Sequence changes in a minibinder against an Enterococcus DUF86 protein

The target was a DUF86 domain-containing protein from Enterococcus, with the sequence: MNEVIGCCQEIQRTIERFGDNPLLFQEDEDYQRSVRMCCIEIGEIFAYRLSDSFRYSLTECNWQQIIRMRHYLVHKENRRGYRRMDIWRFIHQDVPDLQKALEEKMRKEGERNFV

The starting design was an 85-residue minibinder: MLRLSKRQRRALREIAQRFIDAFQNGEEVTIEDIEQAIRRSPALDADAVIDYVRAQGPGNARDVLYLIVELIVANAEADAAEHHH

Here is the predicted structure of the unmutated complex.
Amino acid sequence: MNEVIGCCQEIQRTIERFGDNPLLFQEDEDYQRSVRMCCIEIGEIFAYRLSDSFRYSLTECNWQQIIRMRHYLVHKENRRGYRRMDIWRFIHQDVPDLQKALEEKMRKEGERNFV
Amino acid sequence: MLRLSKRQRRALREIAQRFIDAFQNGEEVTIEDIEQAIRRSPALDADAVIDYVRAQGPGNARDVLYLIVELIVANAEADAAEHHH
Repeated sequence: MNEVIGCCQEIQRTIERFGDNPLLFQEDEDYQRSVRMCCIEIGEIFAYRLSDSFRYSLTECNWQQIIRMRHYLVHKENRRGYRRMDIWRFIHQDVPDLQKALEEKMRKEGERNFV
Repeated sequence: MLRLSKRQRRALREIAQRFIDAFQNGEEVTIEDIEQAIRRSPALDADAVIDYVRAQGPGNARDVLYLIVELIVANAEADAAEHHH
């Protein structure tokens, strides 16, 4: 759980370091590579290291898209020119939604522990 | 793909940068705002650019901006391929 949140935070730090500008992202392979690594790591955790019941319990984020993004990034098909803006949308929408959902789940679990 | 001259690509990049900055500043941006900026550019064939964007079916202004960014980069890559032989 903390490992996934850490990856989400690293994506945000990467955006801050390189610039929150899609033109910069499209033009800089180091920027793209840094983001890709984090997205693959998140997707691997969700595909192979989390239980089905945990994934199914996450109704406030699109965890299926998170797994699909990893599949796309790992098994890339260079023939069609890999759409870098799909990743950009993903890190600005699906990744923040995931982080919020995980933080809320951890907060609710912490509240039960205090009862 | 809509082909752009280097002058047209530069003009569209300036429009894209303007709206990237607007979004970063939290400004409200509509599809119409972006289309009107395209129409006001003397370098662009506004009908061609707007028709291209609309054919992709964008749902909001951020989608329009991202389509424009993709078009700019695709044309830059195409130009590089034509000069690299």

The site comprised two largely helical stretches of the target, one bearing D20, N21, P22, L23, Q26 and E27, and the other R83, R84, M85, W88, R89 and Q93. All structures and effects on binding described here came from computation rather than experiment.

In the binder's first helix, R13 lay against target L23 and formed a salt bridge with E27, I20 covered target N21, P22 and L23, and Q17 and Q24 hydrogen-bonded to target N21 and the D20 backbone, respectively. In its fourth helix, Y66 sat among target P22, M85, W88 and R89, with a hydrogen bond to W88. Binder V69 rested on target P22 and L23, and V73 on Q26, while binder E70 and E77 formed salt bridges with target R83 and R84. Each candidate was made from, and compared with, the best design so far, termed the parent sequence.

1. The first candidate carried Q17R + Y66F + E70D. Relative to the parent sequence, its predicted affinity was greatly lowered. No reliable complex was obtained, so the cause could only be inferred. Phenylalanine lacked the hydroxyl for hydrogen bonding to target W88, aspartate had less reach toward R83, and arginine may have disturbed the bond to N21. The starting design was retained.

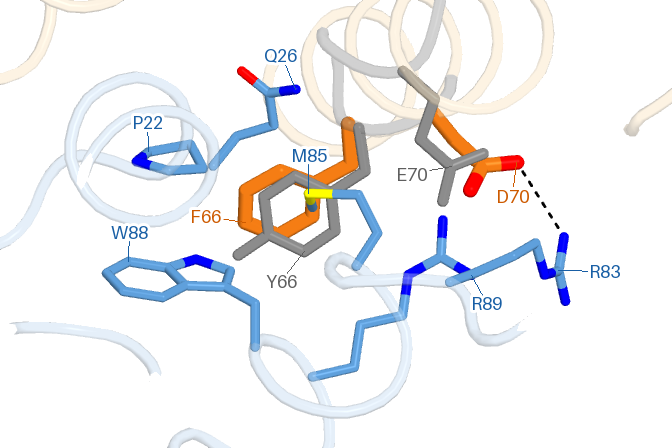
Binder Y66F + E70D near target P22, R83, M85, W88 and R89, with old side chains gray, new ones orange and target residues blue. These views use one predicted model apiece and draw its polar contacts as dashes; a bond that most other predictions lack is treated as absent in the text.

2. When E14R + Q24N + H85Q was applied, predicted binding went up. The shorter amide of N24 kept the hydrogen bond to the target's D20 backbone. Binder positions 14, in the first helix, and 85, at the chain's end, made no consistent contact before or after, so the contacts left the gain unexplained. This candidate became the parent sequence.

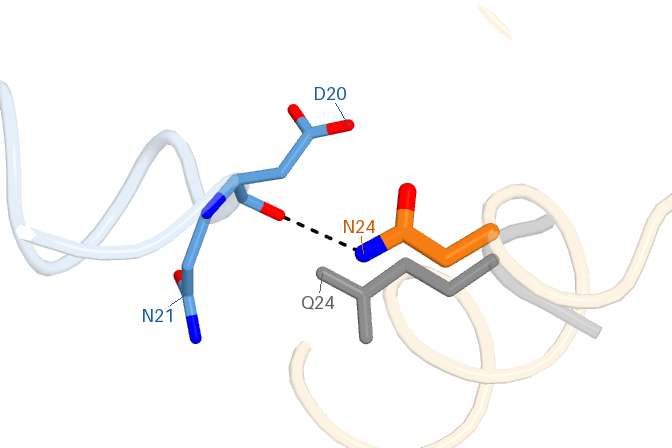
Binder Q24N beside target D20 and N21.

3. The I20T + G59D + D63N candidate seemed, in the model, to bind less strongly than the parent sequence. The smaller, more polar T20 touched target N21 but no longer P22 or L23. In the fourth helix, D63 had formed a salt bridge with target R89, which neutral N63 only grazed. Loop position 59 stayed off the interface. Either loss may have contributed, and the mutations were dropped.

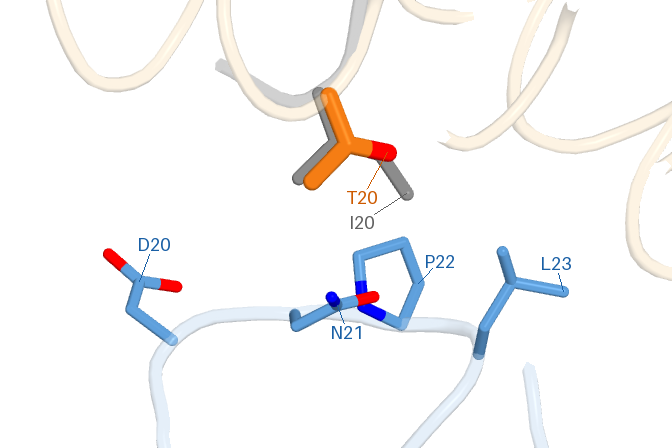
Binder I20T beside target D20, N21, P22 and L23.

4. With S5T + A61P + A74G, predicted affinity was neither appreciably raised nor lowered. Binder position 5, in a loop, and positions 61 and 74, in the fourth helix, had no lasting contact with the target in either form. Proline and glycine often destabilize helices, but appeared to be tolerated here. The parent sequence was kept.

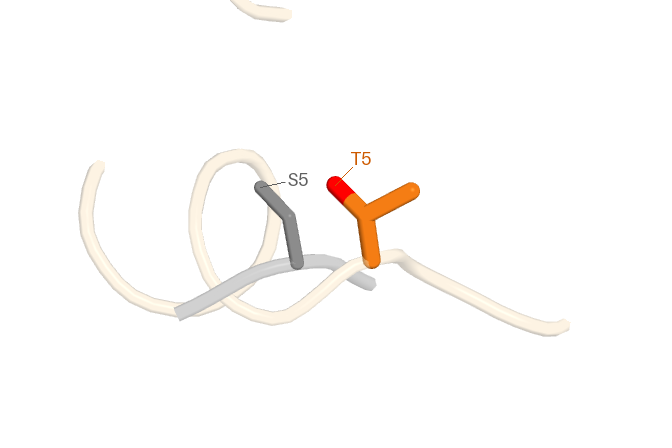
Binder S5T, with no target residue near enough to be drawn.

5. On introducing I20T + I34M + D63N, computed binding went down. T20 held target N21 and P22 but lost L23, and N63 replaced the salt bridge to target R89 with a hydrogen bond. Binder Y66 lost its hydrogen bond to W88, although E70 gained packing against R83. Position 34, in the second helix, remained outside the interface. No single mutation could be blamed, and none was kept.

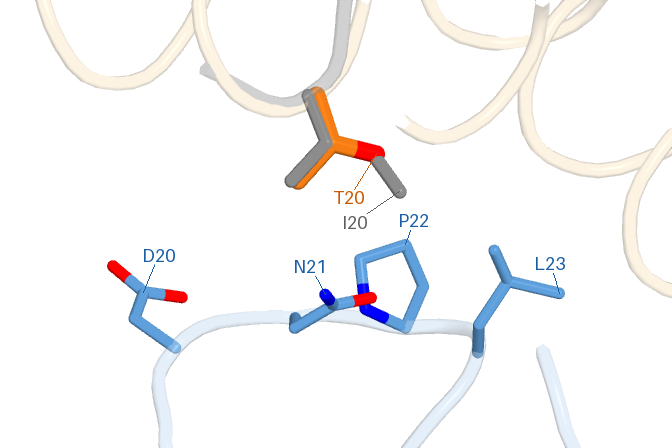
The binder's I20T mutation with target residues D20 to L23.

6. The E70L + V73L + E77Q candidate was predicted to bind far less strongly than the parent sequence. It could not be placed on the target with confidence and was discarded. The mutations removed both acids that had paired with target R83 and R84 and enlarged the side chain facing Q26, making lost charge pairing a plausible cause, perhaps compounded by crowding.

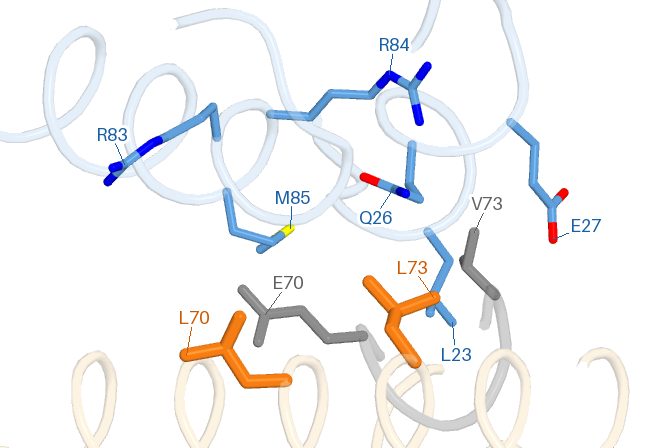
Binder E70L + V73L near target Q26, E27, R83, R84 and M85.

7. The next candidate combined I20F + D63Y + V73L. Its predicted affinity was sharply lowered, and its position on the target was uncertain. All three side chains had grown, at positions facing target N21 to L23, R89 and Q26, and the charge opposite R89 was gone. The added bulk may have kept the two helices from seating. The parent sequence stood.

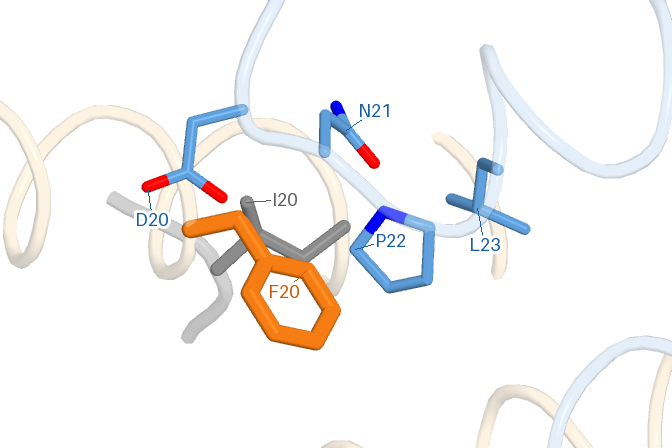
Binder I20F beside target D20, N21, P22 and L23.

8. When I20T + I34M + L67A was applied, modelled binding fell. T20 gave up target P22 and L23, keeping only N21, while binder N24 gained packing on target D20. Positions 34 and 67 made no regular target contact, although mutating them could have altered packing within the binder. The candidate was set aside.

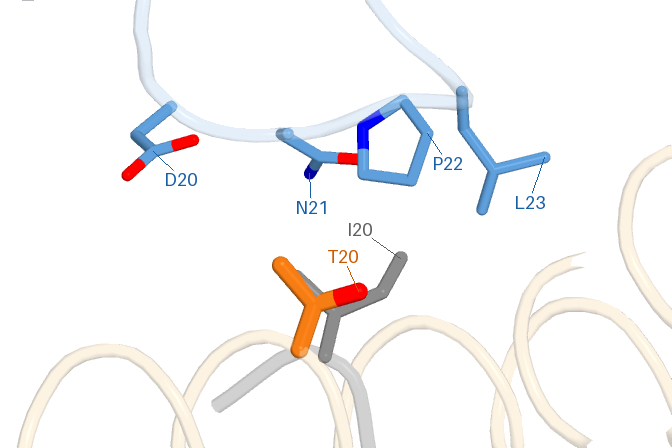
Binder I20T and the target segment from D20 to L23.

9. The I20T + D63N + I72V candidate seemed, by computation, to bind far more strongly than the parent sequence. As in candidate 5, T20 touched target N21 and P22, N63 hydrogen-bonded to R89, and Y66 lost its bond to W88. In the fourth helix, I72 had pressed on target L23, which V72 scarcely reached, yet binder A16, V69 and V73 gained contacts with target L23, M85 and E27, respectively. Trimming position 72 may have let both helices settle more snugly, although candidate 5 also differed at position 34, so I72V was not isolated. All three mutations were carried forward.

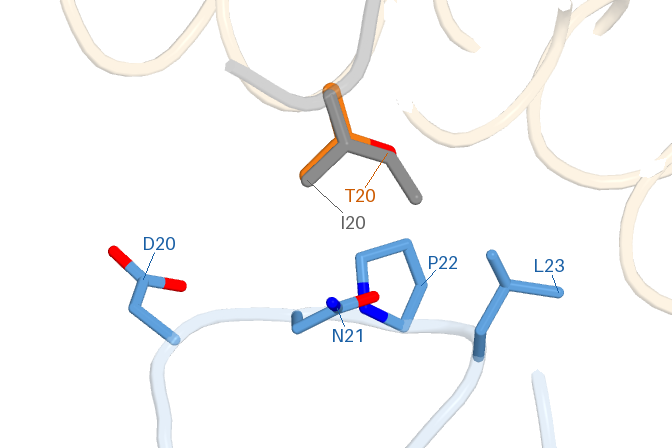
Binder I20T shown with target D20, N21, P22 and L23.

10. With T20L + Y66M + V73N, predicted affinity was much lower than that of the new parent sequence, which was retained. No dependable binding mode emerged. Methionine removed the ring lying among target P22, M85, W88 and R89, asparagine replaced the valine against Q26 and E27, and leucine added bulk beside N21. Any of these could have spoiled the fit.

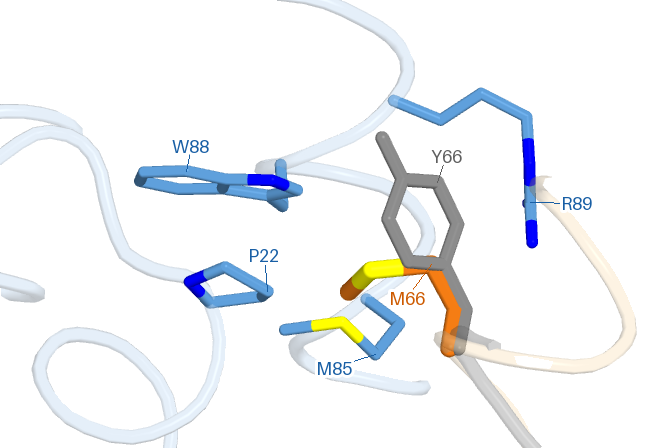
Binder Y66M, overlaid on the parent's pose, near target P22, M85, W88 and R89.

11. Applying T20I + D51A + N63D sent predicted binding down. The two reversions came with restored packing on target L23, the salt bridge to R89 and the hydrogen bond from binder Y66 to W88. However, binder A16 lost target L23 and V69 lost Q26. This suggested that T20 and N63 suited a binder containing V72, although D51A, off the interface in the third helix, may also have mattered. The parent sequence was unchanged.

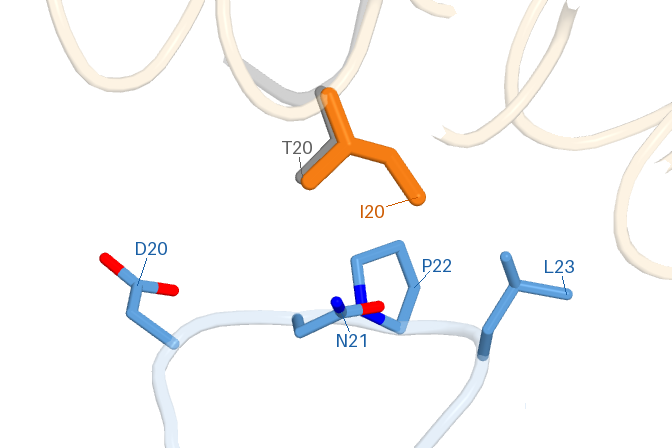
Binder T20I beside target D20, N21, P22 and L23.

12. The R13Q + Y66L + E70N candidate was computed to bind much less strongly than the parent sequence. It yielded no trustworthy complex and was dropped. Neutral amides could not reproduce the salt bridges to target E27 and R83, and leucine lacked the broad ring that had met W88 and its neighbours, so contact with both halves of the site probably suffered.

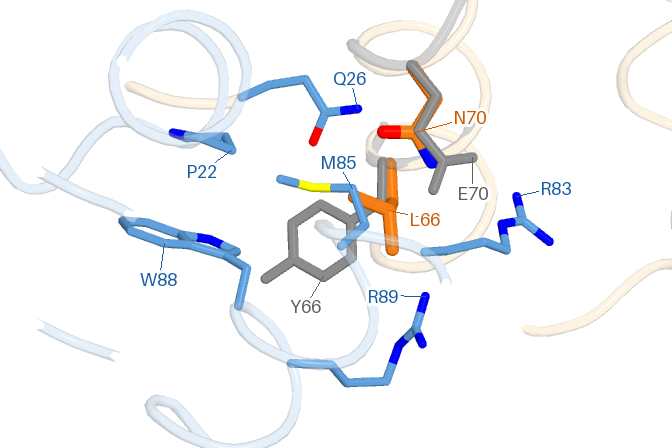
Binder Y66L + E70N, overlaid on the parent's pose, near target P22, R83, M85, W88 and R89.

13. Another candidate carried N24K + N63D + Y66D. Its expected affinity was greatly lowered, and its placement was unresolved. D66 put a small, charged group where tyrosine had covered the nonpolar surfaces of target P22, M85 and W88, a likely penalty. Lysine also replaced the amide bonded to target D20, and restoring an acid opposite R89 evidently did not compensate. The parent sequence was kept.

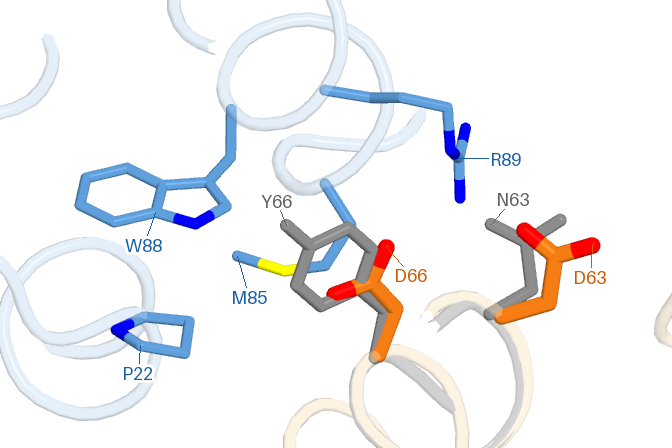
Binder Y66D + N63D, overlaid on the parent's pose, near target P22, M85, W88 and R89.

14. When N24Q + N63D + V69I was introduced, predicted binding dropped steeply. Q24 kept the bond to the target's D20 backbone and D63 regained the R89 salt bridge. The larger I69 still touched target P22, L23 and Q26, but lost M85. Binder Q17 exchanged its hydrogen bond to N21 for packing on L23, and E70 gained packing on R83. The extra carbon at this central position 69 may have shifted the interface, but it was not tested alone. The candidate was rejected.

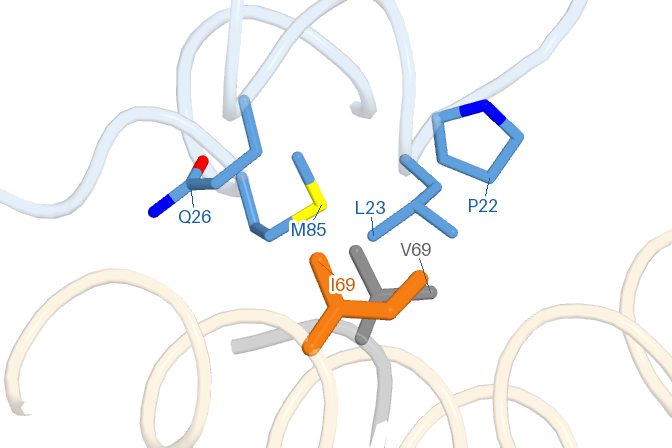
Binder V69I among target P22, L23, Q26 and M85.

15. The Y66F + V72L + E77Q candidate appeared, in the model, to bind far more weakly than the parent sequence. Its contacts could not be assigned reliably, and it was not kept. Since Y66 already lacked its hydrogen bond to target W88, that bond could not explain the result. Losing the charge opposite target R84 or restoring bulk near L23 might have contributed.

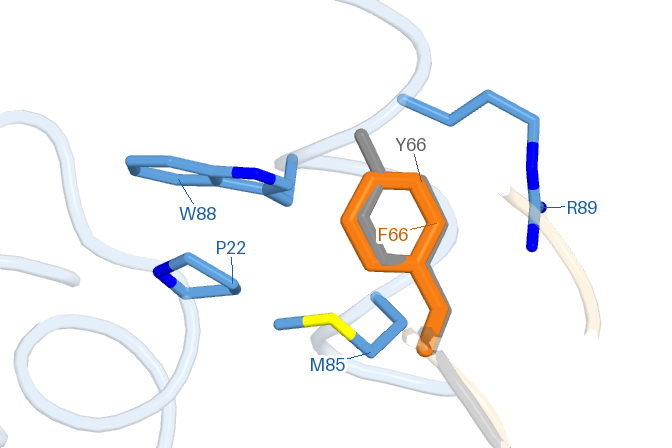
Binder Y66F, overlaid on the parent's pose, near target P22, M85, W88 and R89.

16. With R62K + E70D + V73I, predicted affinity was severely lowered. Although each mutation preserved chemical character, no convincing complex formed. Binder R62 had only brushed target Q93, so the likelier causes were a shorter acid opposite R83 and a larger side chain against Q26 and E27. The parent sequence was retained.

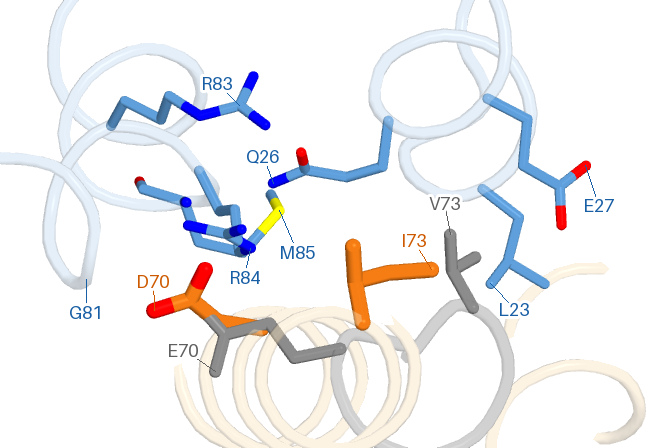
Binder E70D + V73I near target Q26, E27, R83, R84 and M85.

The best design was candidate 9, which carried E14R + I20T + Q24N + D63N + I72V + H85Q. It had a confidently modelled interface and was predicted to bind far more strongly than the starting design. Its sequence was: MLRLSKRQRRALRRIAQRFTDAFNNGEEVTIEDIEQAIRRSPALDADAVIDYVRAQGPGNARNVLYLIVELVVANAEADAAEHHQ

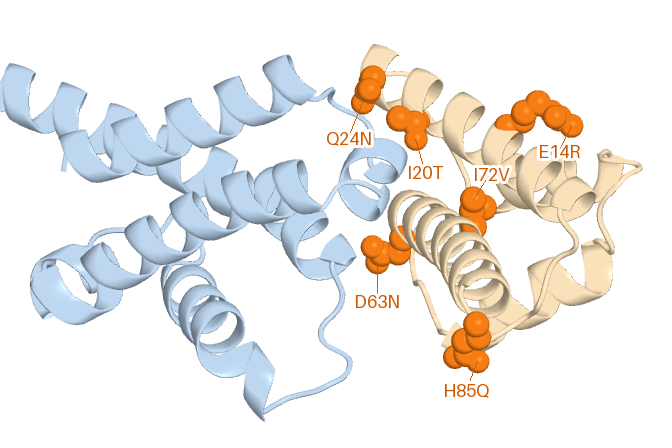
The final complex, with the target pale blue, the binder pale orange and side chains differing from the start as orange spheres.

Overall, the predictions favored a closely fitted fourth helix, with tyrosine at 66 against target P22, M85, W88 and R89, and compact valines at 69, over P22, L23, Q26 and M85, and at 73, over Q26 and E27. Around this core they favored long, charged side chains, with binder R13, E70 and E77 pairing with target E27, R83 and R84. Amides at binder positions 17, 24 and 63 supplied hydrogen bonds to target N21, the D20 backbone and R89, while the small A16 met L23. T20 and N63 were favored only alongside V72, and so were best regarded as a set.

Because mutations always came in threes, the needs of single positions remained inferences. Within that limit, the predictions argued against combinations that replaced Y66, shortened or neutralized E70, neutralized R13 or E77, or put anything larger than valine at binder position 69 or 73.